Side-chain substitutions in a nanobody against a plasmid stabilization system protein

The target is a bacterial plasmid stabilization system protein: MEFHIELTELALEMIGAIKDRREQQGIIHRIQKLKREPLQQGKPLTGDLKGLYSVRAVGQRYRVVYQVKSEKIIVVVVGVGRRKEGDKKDVYTLLKKLLERPDG

The starting nanobody, numbered sequentially along its chain: EVKLVESGGGLVQPGGSLRLSCAASGGRFSIFAMGWYRQTPGKQRDLVADIMASGTTNYGDSVKGRFTISRDNTKNTVYLQMNSLKPEDTAVYYCARDDLRYLDSDGNSPYYWGQGTQVTVSS

Structure prediction before any mutation:
Amino acid sequence: MEFHIELTELALEMIGAIKDRREQQGIIHRIQKLKREPLQQGKPLTGDLKGLYSVRAVGQRYRVVYQVKSEKIIVVVVGVGRRKEGDKKDVYTLLKKLLERPDG
Amino acid sequence: EVKLVESGGGLVQPGGSLRLSCAASGGRFSIFAMGWYRQTPGKQRDLVADIMASGTTNYGDSVKGRFTISRDNTKNTVYLQMNSLKPEDTAVYYCARDDLRYLDSDGNSPYYWGQGTQVTVSS
Repeated sequence: MEFHIELTELALEMIGAIKDRREQQGIIHRIQKLKREPLQQGKPLTGDLKGLYSVRAVGQRYRVVYQVKSEKIIVVVVGVGRRKEGDKKDVYTLLKKLLERPDG
Repeated sequence: EVKLVESGGGLVQPGGSLRLSCAASGGRFSIFAMGWYRQTPGKQRDLVADIMASGTTNYGDSVKGRFTISRDNTKNTVYLQMNSLKPEDTAVYYCARDDLRYLDSDGNSPYYWGQGTQVTVSS
């Protein structure tokens, strides 16, 4: 079963901002692998990012953060960035702020 | 709809110069990599040069030092300055843009293509 891959506007901006061409291509390639068994590849996130999954890309330097909508057979990539634990530019720290919104 | 329109091709003598332009419309420009590819009859399209949103460039081996890619995000335009042209540079040149939403099996092929402009280097 192959899932359809969607990227949010935020994910597109994050990927587009990557300066290293080989890293950007590696991330895009890693995202393509999520078409198959996306729930088995990534680790579930907790806390403020609960409900999302994460996979490593370009060695361990990047994370691809995504949601799986199994009923629609869709993977939604919600963010991409470097893992910098304790840093305000850390991808999880940024996503907690950027995905924090009133739910109507 | 994304549209890419090339211009600046033509006939030039060996050692000469041409500047290709590619105007992009119908979508965002500044966050995507843009590139120039070329094709001769019976062959696949080969990378000539590409330029990332960050400004990082990459060149095919046969054009390094002779060709320069650049972009102007305010005009949604990518350029290819071609110097010291050789007969081997004769080809149809295509402007291309990636689309991070619709990746091919390799994740490397551009998704949007222009119609192409002929460059002929002939004595």

Nothing here has been measured; every structure and every effect on binding is a prediction.

1. The first design changes binder arginine 101 to phenylalanine in CDR3. The starting nanobody has no reliable placement on the target, so the partners of Arg101 are unknown. The substitution is predicted to be harmful. With an aromatic ring replacing the positive charge, placement remains uncertain, and the start stays the running best.

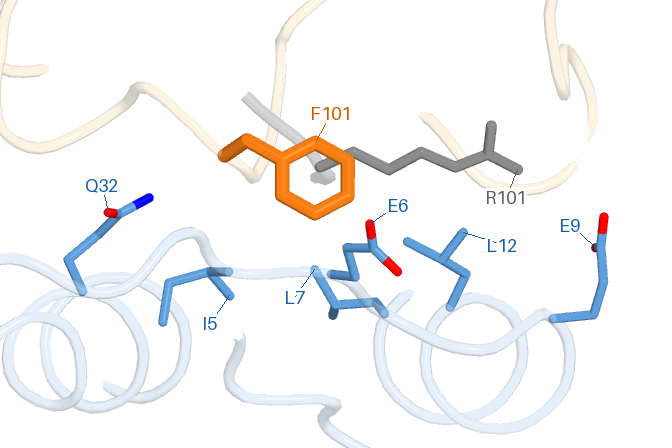
Arginine 101 (gray) to phenylalanine (orange), with target residues including Leu7, Glu9 and Leu12 in blue. These views use one predicted model apiece and draw its polar contacts as dashes; only those that persist from model to model count as bonds in the text.

2. Aspartate 50 to methionine in CDR2 comes with leucine 103 to arginine in CDR3, and neither old residue has assignable contacts. Predicted affinity decreases. No dependable complex emerges, and the two effects cannot be separated.

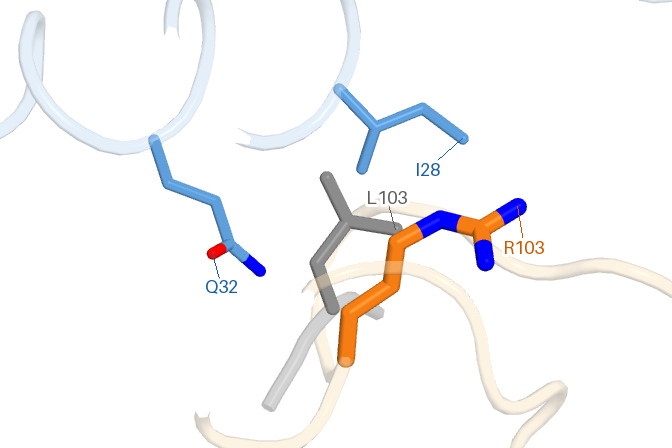
Leucine 103 to arginine, with target Ile28 and Gln32.

3. Position 101, its partners still unknown, now goes from arginine to histidine. This is predicted to be deleterious. Both replacements lose a long, charged side chain, which may matter, but there is no trustworthy structure to confirm it.

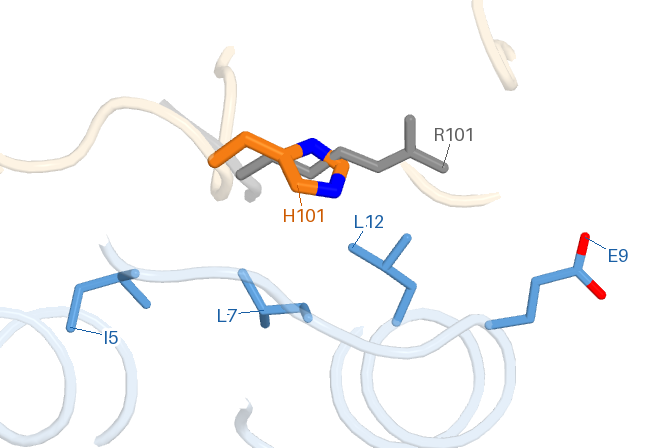
Arginine 101 to histidine, with target Ile5, Leu7, Glu9 and Leu12.

4. In CDR2, methionine 52 to isoleucine replaces a flexible side chain of undetermined contacts with a branched one. The change is predicted to be harmful. The nanobody's position is again unresolved, leaving the cause open.

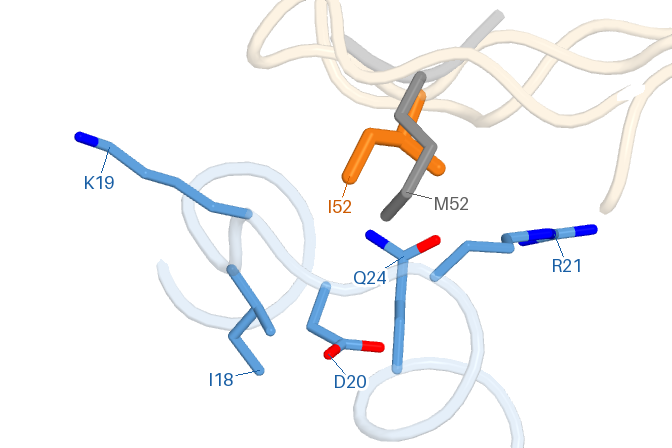
Methionine 52 to isoleucine, with target Lys19, Asp20, Arg21 and Gln24.

5. Threonine 56 to leucine removes a CDR2 hydroxyl group with no established partner. Predicted affinity falls. The modelled complex is too uncertain to say why.

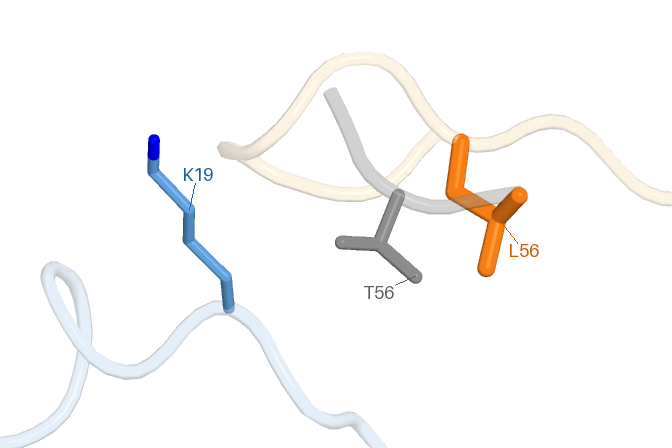
Threonine 56 to leucine, with target Lys19.

6. Leucine 100 to asparagine makes a hydrophobic CDR3 residue polar, at a position whose contacts are also undefined. The substitution is predicted to be deleterious. Losing nonpolar surface is a possible reason, though the design has no settled binding mode.

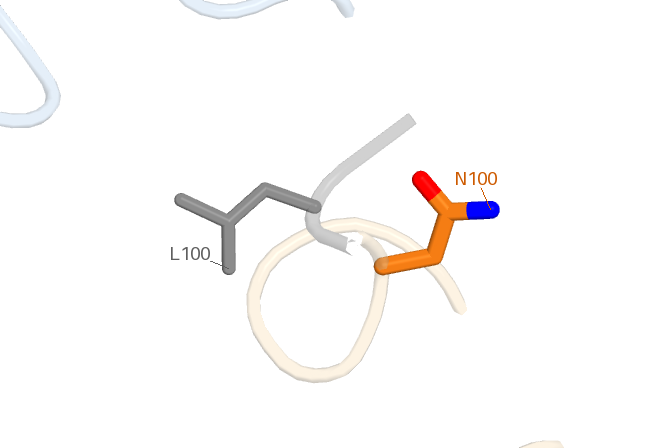
Leucine 100 to asparagine, with the old binder overlaid on the new pose and no target residue close enough to draw.

7. Alanine 33 to glutamine in CDR1 is paired with aspartate 104 to isoleucine in CDR3, and neither old residue has known partners. Predicted affinity increases greatly, and this becomes the running best. The nanobody now takes a definite position. Its Ile104 lies against target Leu7, Ile28 and Ile31 and makes a backbone hydrogen bond to target Gln32, while its Gln33 only grazes target Arg21 and Gln24. Burying a carboxylate among aliphatic side chains is costly, so isoleucine plausibly suits this patch better, although neither substitution is tested alone.

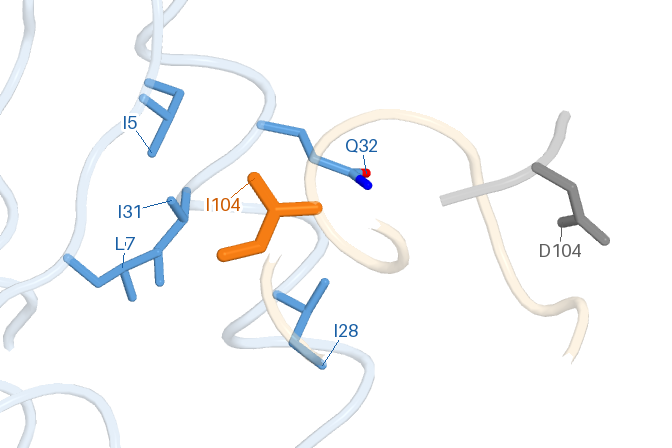
Aspartate 104 to isoleucine, with the old binder overlaid on the new pose, beside target Ile5, Leu7, Ile28, Ile31 and Gln32.

8. This design changes aspartate 50 to glutamate and serine 54 to glycine, both in CDR2. Asp50 forms a salt bridge with target Arg21, while Ser54 hydrogen-bonds to the target backbone at Gly16 and Ile18 and rests against target Lys19. The pair is predicted to be very harmful. The nanobody can no longer be placed reliably. A longer acid might misalign the salt bridge, and glycine might loosen the loop; either or both could be responsible.

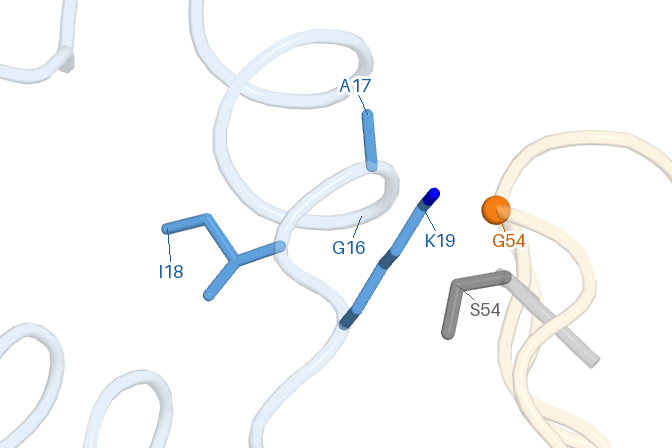
Serine 54 to glycine, with target Gly16, Ala17, Ile18 and Lys19.

9. Leucine 103 to tryptophan alters a CDR3 residue whose contact is a backbone hydrogen bond to target Gln32. It is predicted to be beneficial and is carried forward. Trp103 keeps that bond and adds packing against target Ile28, suggesting that the broad ring covers more hydrophobic surface. Elsewhere, binder Gln33 gains a hydrogen bond to target Arg21, the binder's Ile104 backbone bonds to target Lys35, and binder Arg28 loses its salt bridge to target Glu13.

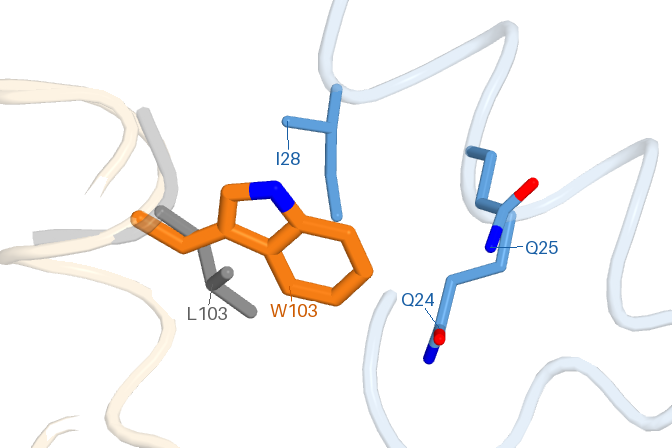
Leucine 103 to tryptophan, with target Gln24, Gln25 and Ile28.

10. Alanine 53 to glycine in CDR2 accompanies serine 109 to proline in CDR3. Ala53 lightly brushes target Gly16, and Ser109 has no lasting contact. Predicted affinity decreases, so design 9 remains the running best. Contacts at both positions are unchanged. Binder Arg28 and Arg101 gain salt bridges to target Glu13 and Glu9 respectively, and binder Ile31 meets target Leu12, but the Ile104 backbone loses its bonds to target Gln32 and Lys35. Glycine and proline both alter backbone preferences, so either may shift the loops.

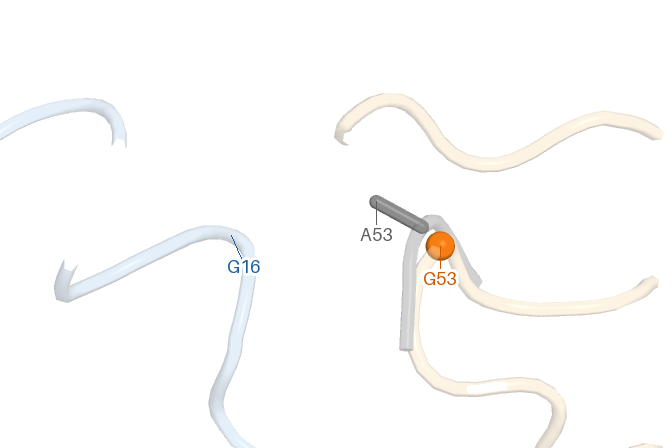
Alanine 53 to glycine, with target Gly16.

11. Next is serine 54 to alanine. In the running best, this CDR2 serine leans on target Lys19 without its earlier hydrogen bonds. The substitution is predicted to be helpful and joins the running best. Ala54 makes the same contact, so contacts alone do not explain the gain. Shedding a hydroxyl that has no partner on the target may make the site cheaper to bury.

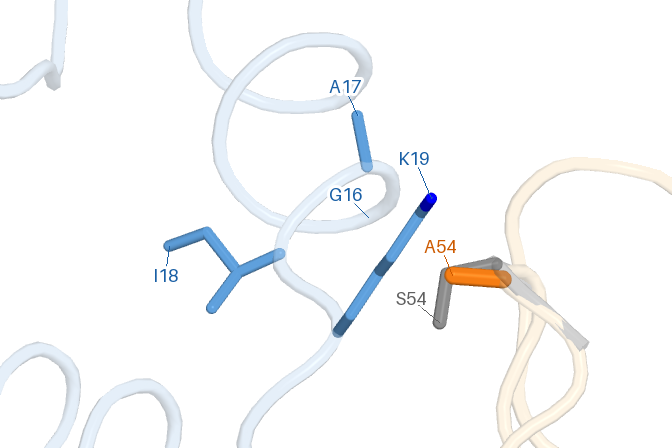
Serine 54 to alanine, with target Gly16, Ala17, Ile18 and Lys19.

12. CDR3 receives tryptophan 103 to leucine and isoleucine 104 to aspartate. Trp103 lies against target Gln25 and Ile28, and Ile104 against target Ile5, Leu7 and Ile31. Both backbones bond to target Gln32, and that of Ile104 also to Lys35. Predicted affinity drops sharply. Leu103 now contacts target Leu7 and Ile31, while Asp104 hydrogen-bonds to the target's Ile5 backbone. Both bond through their backbones to Lys35 but not Gln32, and binder Thr56 gains a backbone bond to target Arg21. The new polar contacts apparently cannot replace the lost packing. Because design 7 accommodates Leu103, aspartate is the stronger suspect, though it is not isolated.

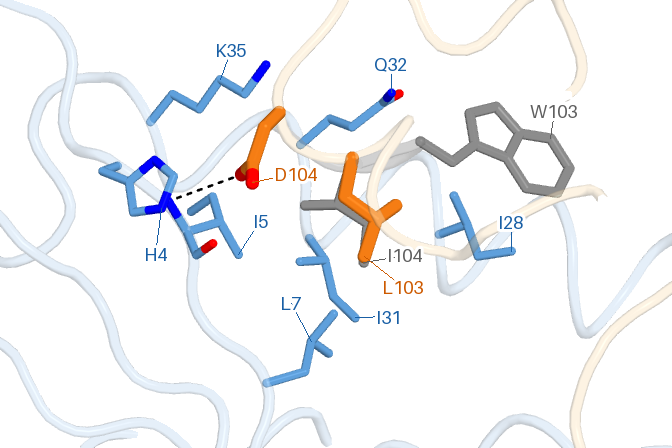
Tryptophan 103 to leucine and isoleucine 104 to aspartate, with the old binder overlaid on the new pose, beside target Ile5, Leu7, Ile28, Ile31, Gln32 and Lys35.

13. Methionine 52 to glutamine changes a CDR2 residue that sits against target Arg21 and Gln24. It is predicted to be strongly deleterious. The complex becomes too uncertain to assign contacts. Methionine may fit the aliphatic parts of those target side chains by being both nonpolar and flexible: glutamine lacks the first property, and the isoleucine of design 4 the second.

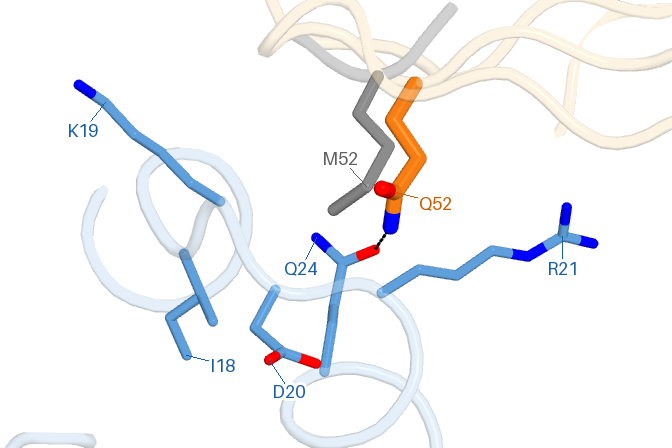
Methionine 52 to glutamine, with target Lys19, Asp20, Arg21 and Gln24.

14. Aspartate 98 to glutamate lengthens a CDR3 side chain that has no persistent target contact. The change is predicted to be neutral and is not kept. Glu98 likewise finds no steady partner, although binder Thr56 gains a backbone hydrogen bond to target Arg21. Keeping the same charge outside the contact surface probably disturbs little.

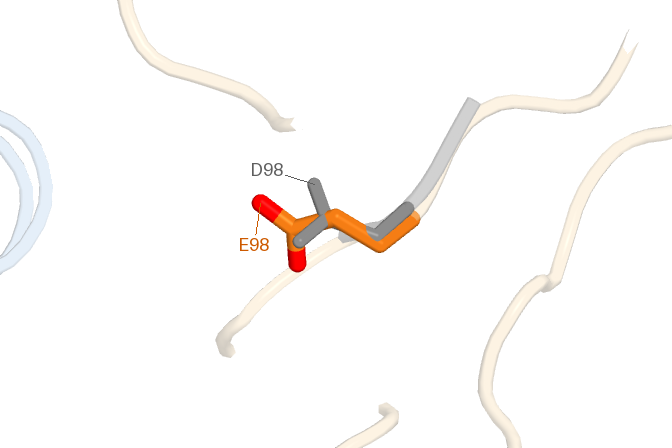
Aspartate 98 to glutamate, with no target residue near enough to draw.

15. Alanine 53 to glycine is combined with aspartate 98 to glutamate. Ala53 just reaches target Gly16, and Asp98 makes no steady contact. Together they are predicted to be harmful. The contacts stay the same and offer no explanation. Since Glu98 alone is neutral, glycine is the likelier cause, perhaps through added flexibility in CDR2.

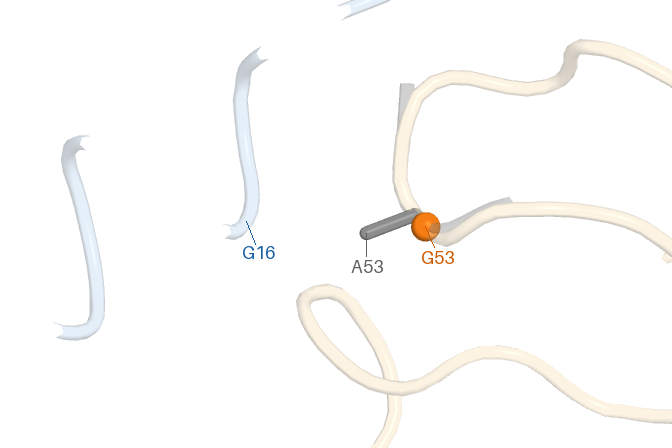
Alanine 53 to glycine, beside target Gly16.

16. Here alanine 53 to glycine comes with leucine 100 to phenylalanine. Ala53 skims target Gly16, while Leu100 in CDR3 nestles against target Leu12, Ile15 and Ile28. Predicted affinity is about unchanged, and the running best stands. Both new residues keep the same partners. Binder Arg28 gains contact with target Leu12, but Trp103 leaves target Gln25 and Ile104 loses its backbone bond to target Gln32. Phenylalanine seems to fit this hydrophobic site and may offset a cost of glycine, though it is not tested alone.

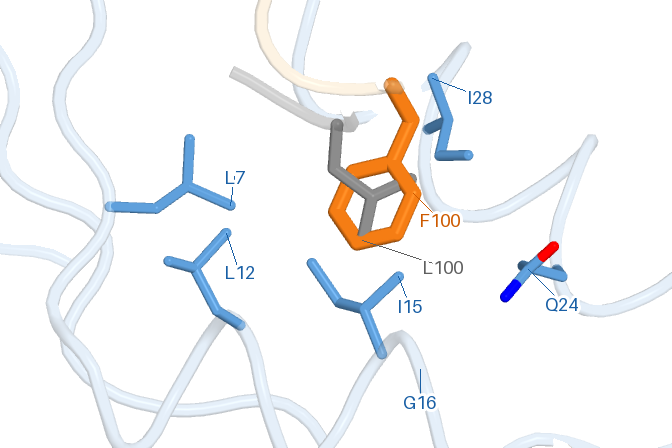
Leucine 100 to phenylalanine, with target residues including Leu12, Ile15 and Ile28.

The overall best is design 11, which carries Gln33, Ala54, Trp103 and Ile104. Its predicted binding is far better than that of the start, and its interface is modelled with moderate confidence.

Its sequence: EVKLVESGGGLVQPGGSLRLSCAASGGRFSIFQMGWYRQTPGKQRDLVADIMAAGTTNYGDSVKGRFTISRDNTKNTVYLQMNSLKPEDTAVYYCARDDLRYWISDGNSPYYWGQGTQVTVSS

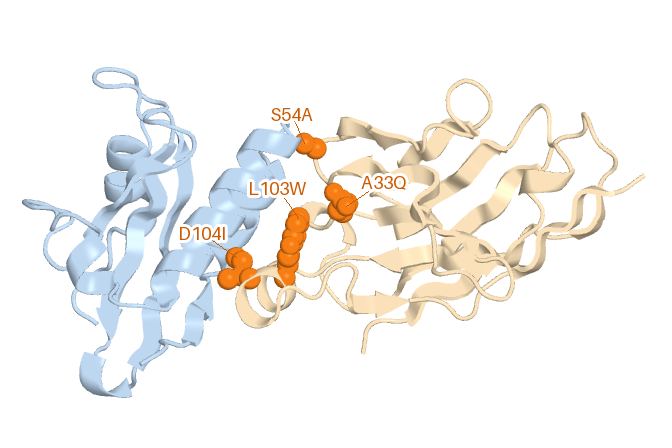
The whole final complex, with the target pale blue, the binder pale orange and the side chains that differ from the start as orange spheres.

The predictions favor a hydrophobic CDR3 laid across the target's helices and neighbouring strand. Binder position 104 suits an aliphatic residue such as isoleucine against target Ile5, Leu7 and Ile31. Position 103 prefers tryptophan against target Gln25 and Ile28, and position 100 takes leucine, or possibly phenylalanine, against target Leu12, Ile15 and Ile28. Backbone hydrogen bonds from binder residues 103 to 105 to target Gln32 and Lys35 accompany this packing, and binder Arg101 rests on target Leu12.

Around target Arg21, the favored binder offers a salt bridge from Asp50, a hydrogen bond from Gln33 and flexible nonpolar packing from Met52. A small alanine at binder position 54 meets target Lys19, whose backbone bonds to binder Thr56, and binder Arg28 pairs with target Glu9. The predictions argue against glutamine or isoleucine at 52 and, less directly, glycine at 53. On the evidence of paired substitutions only, they also discourage charge at 103 or 104 and replacing Asp50.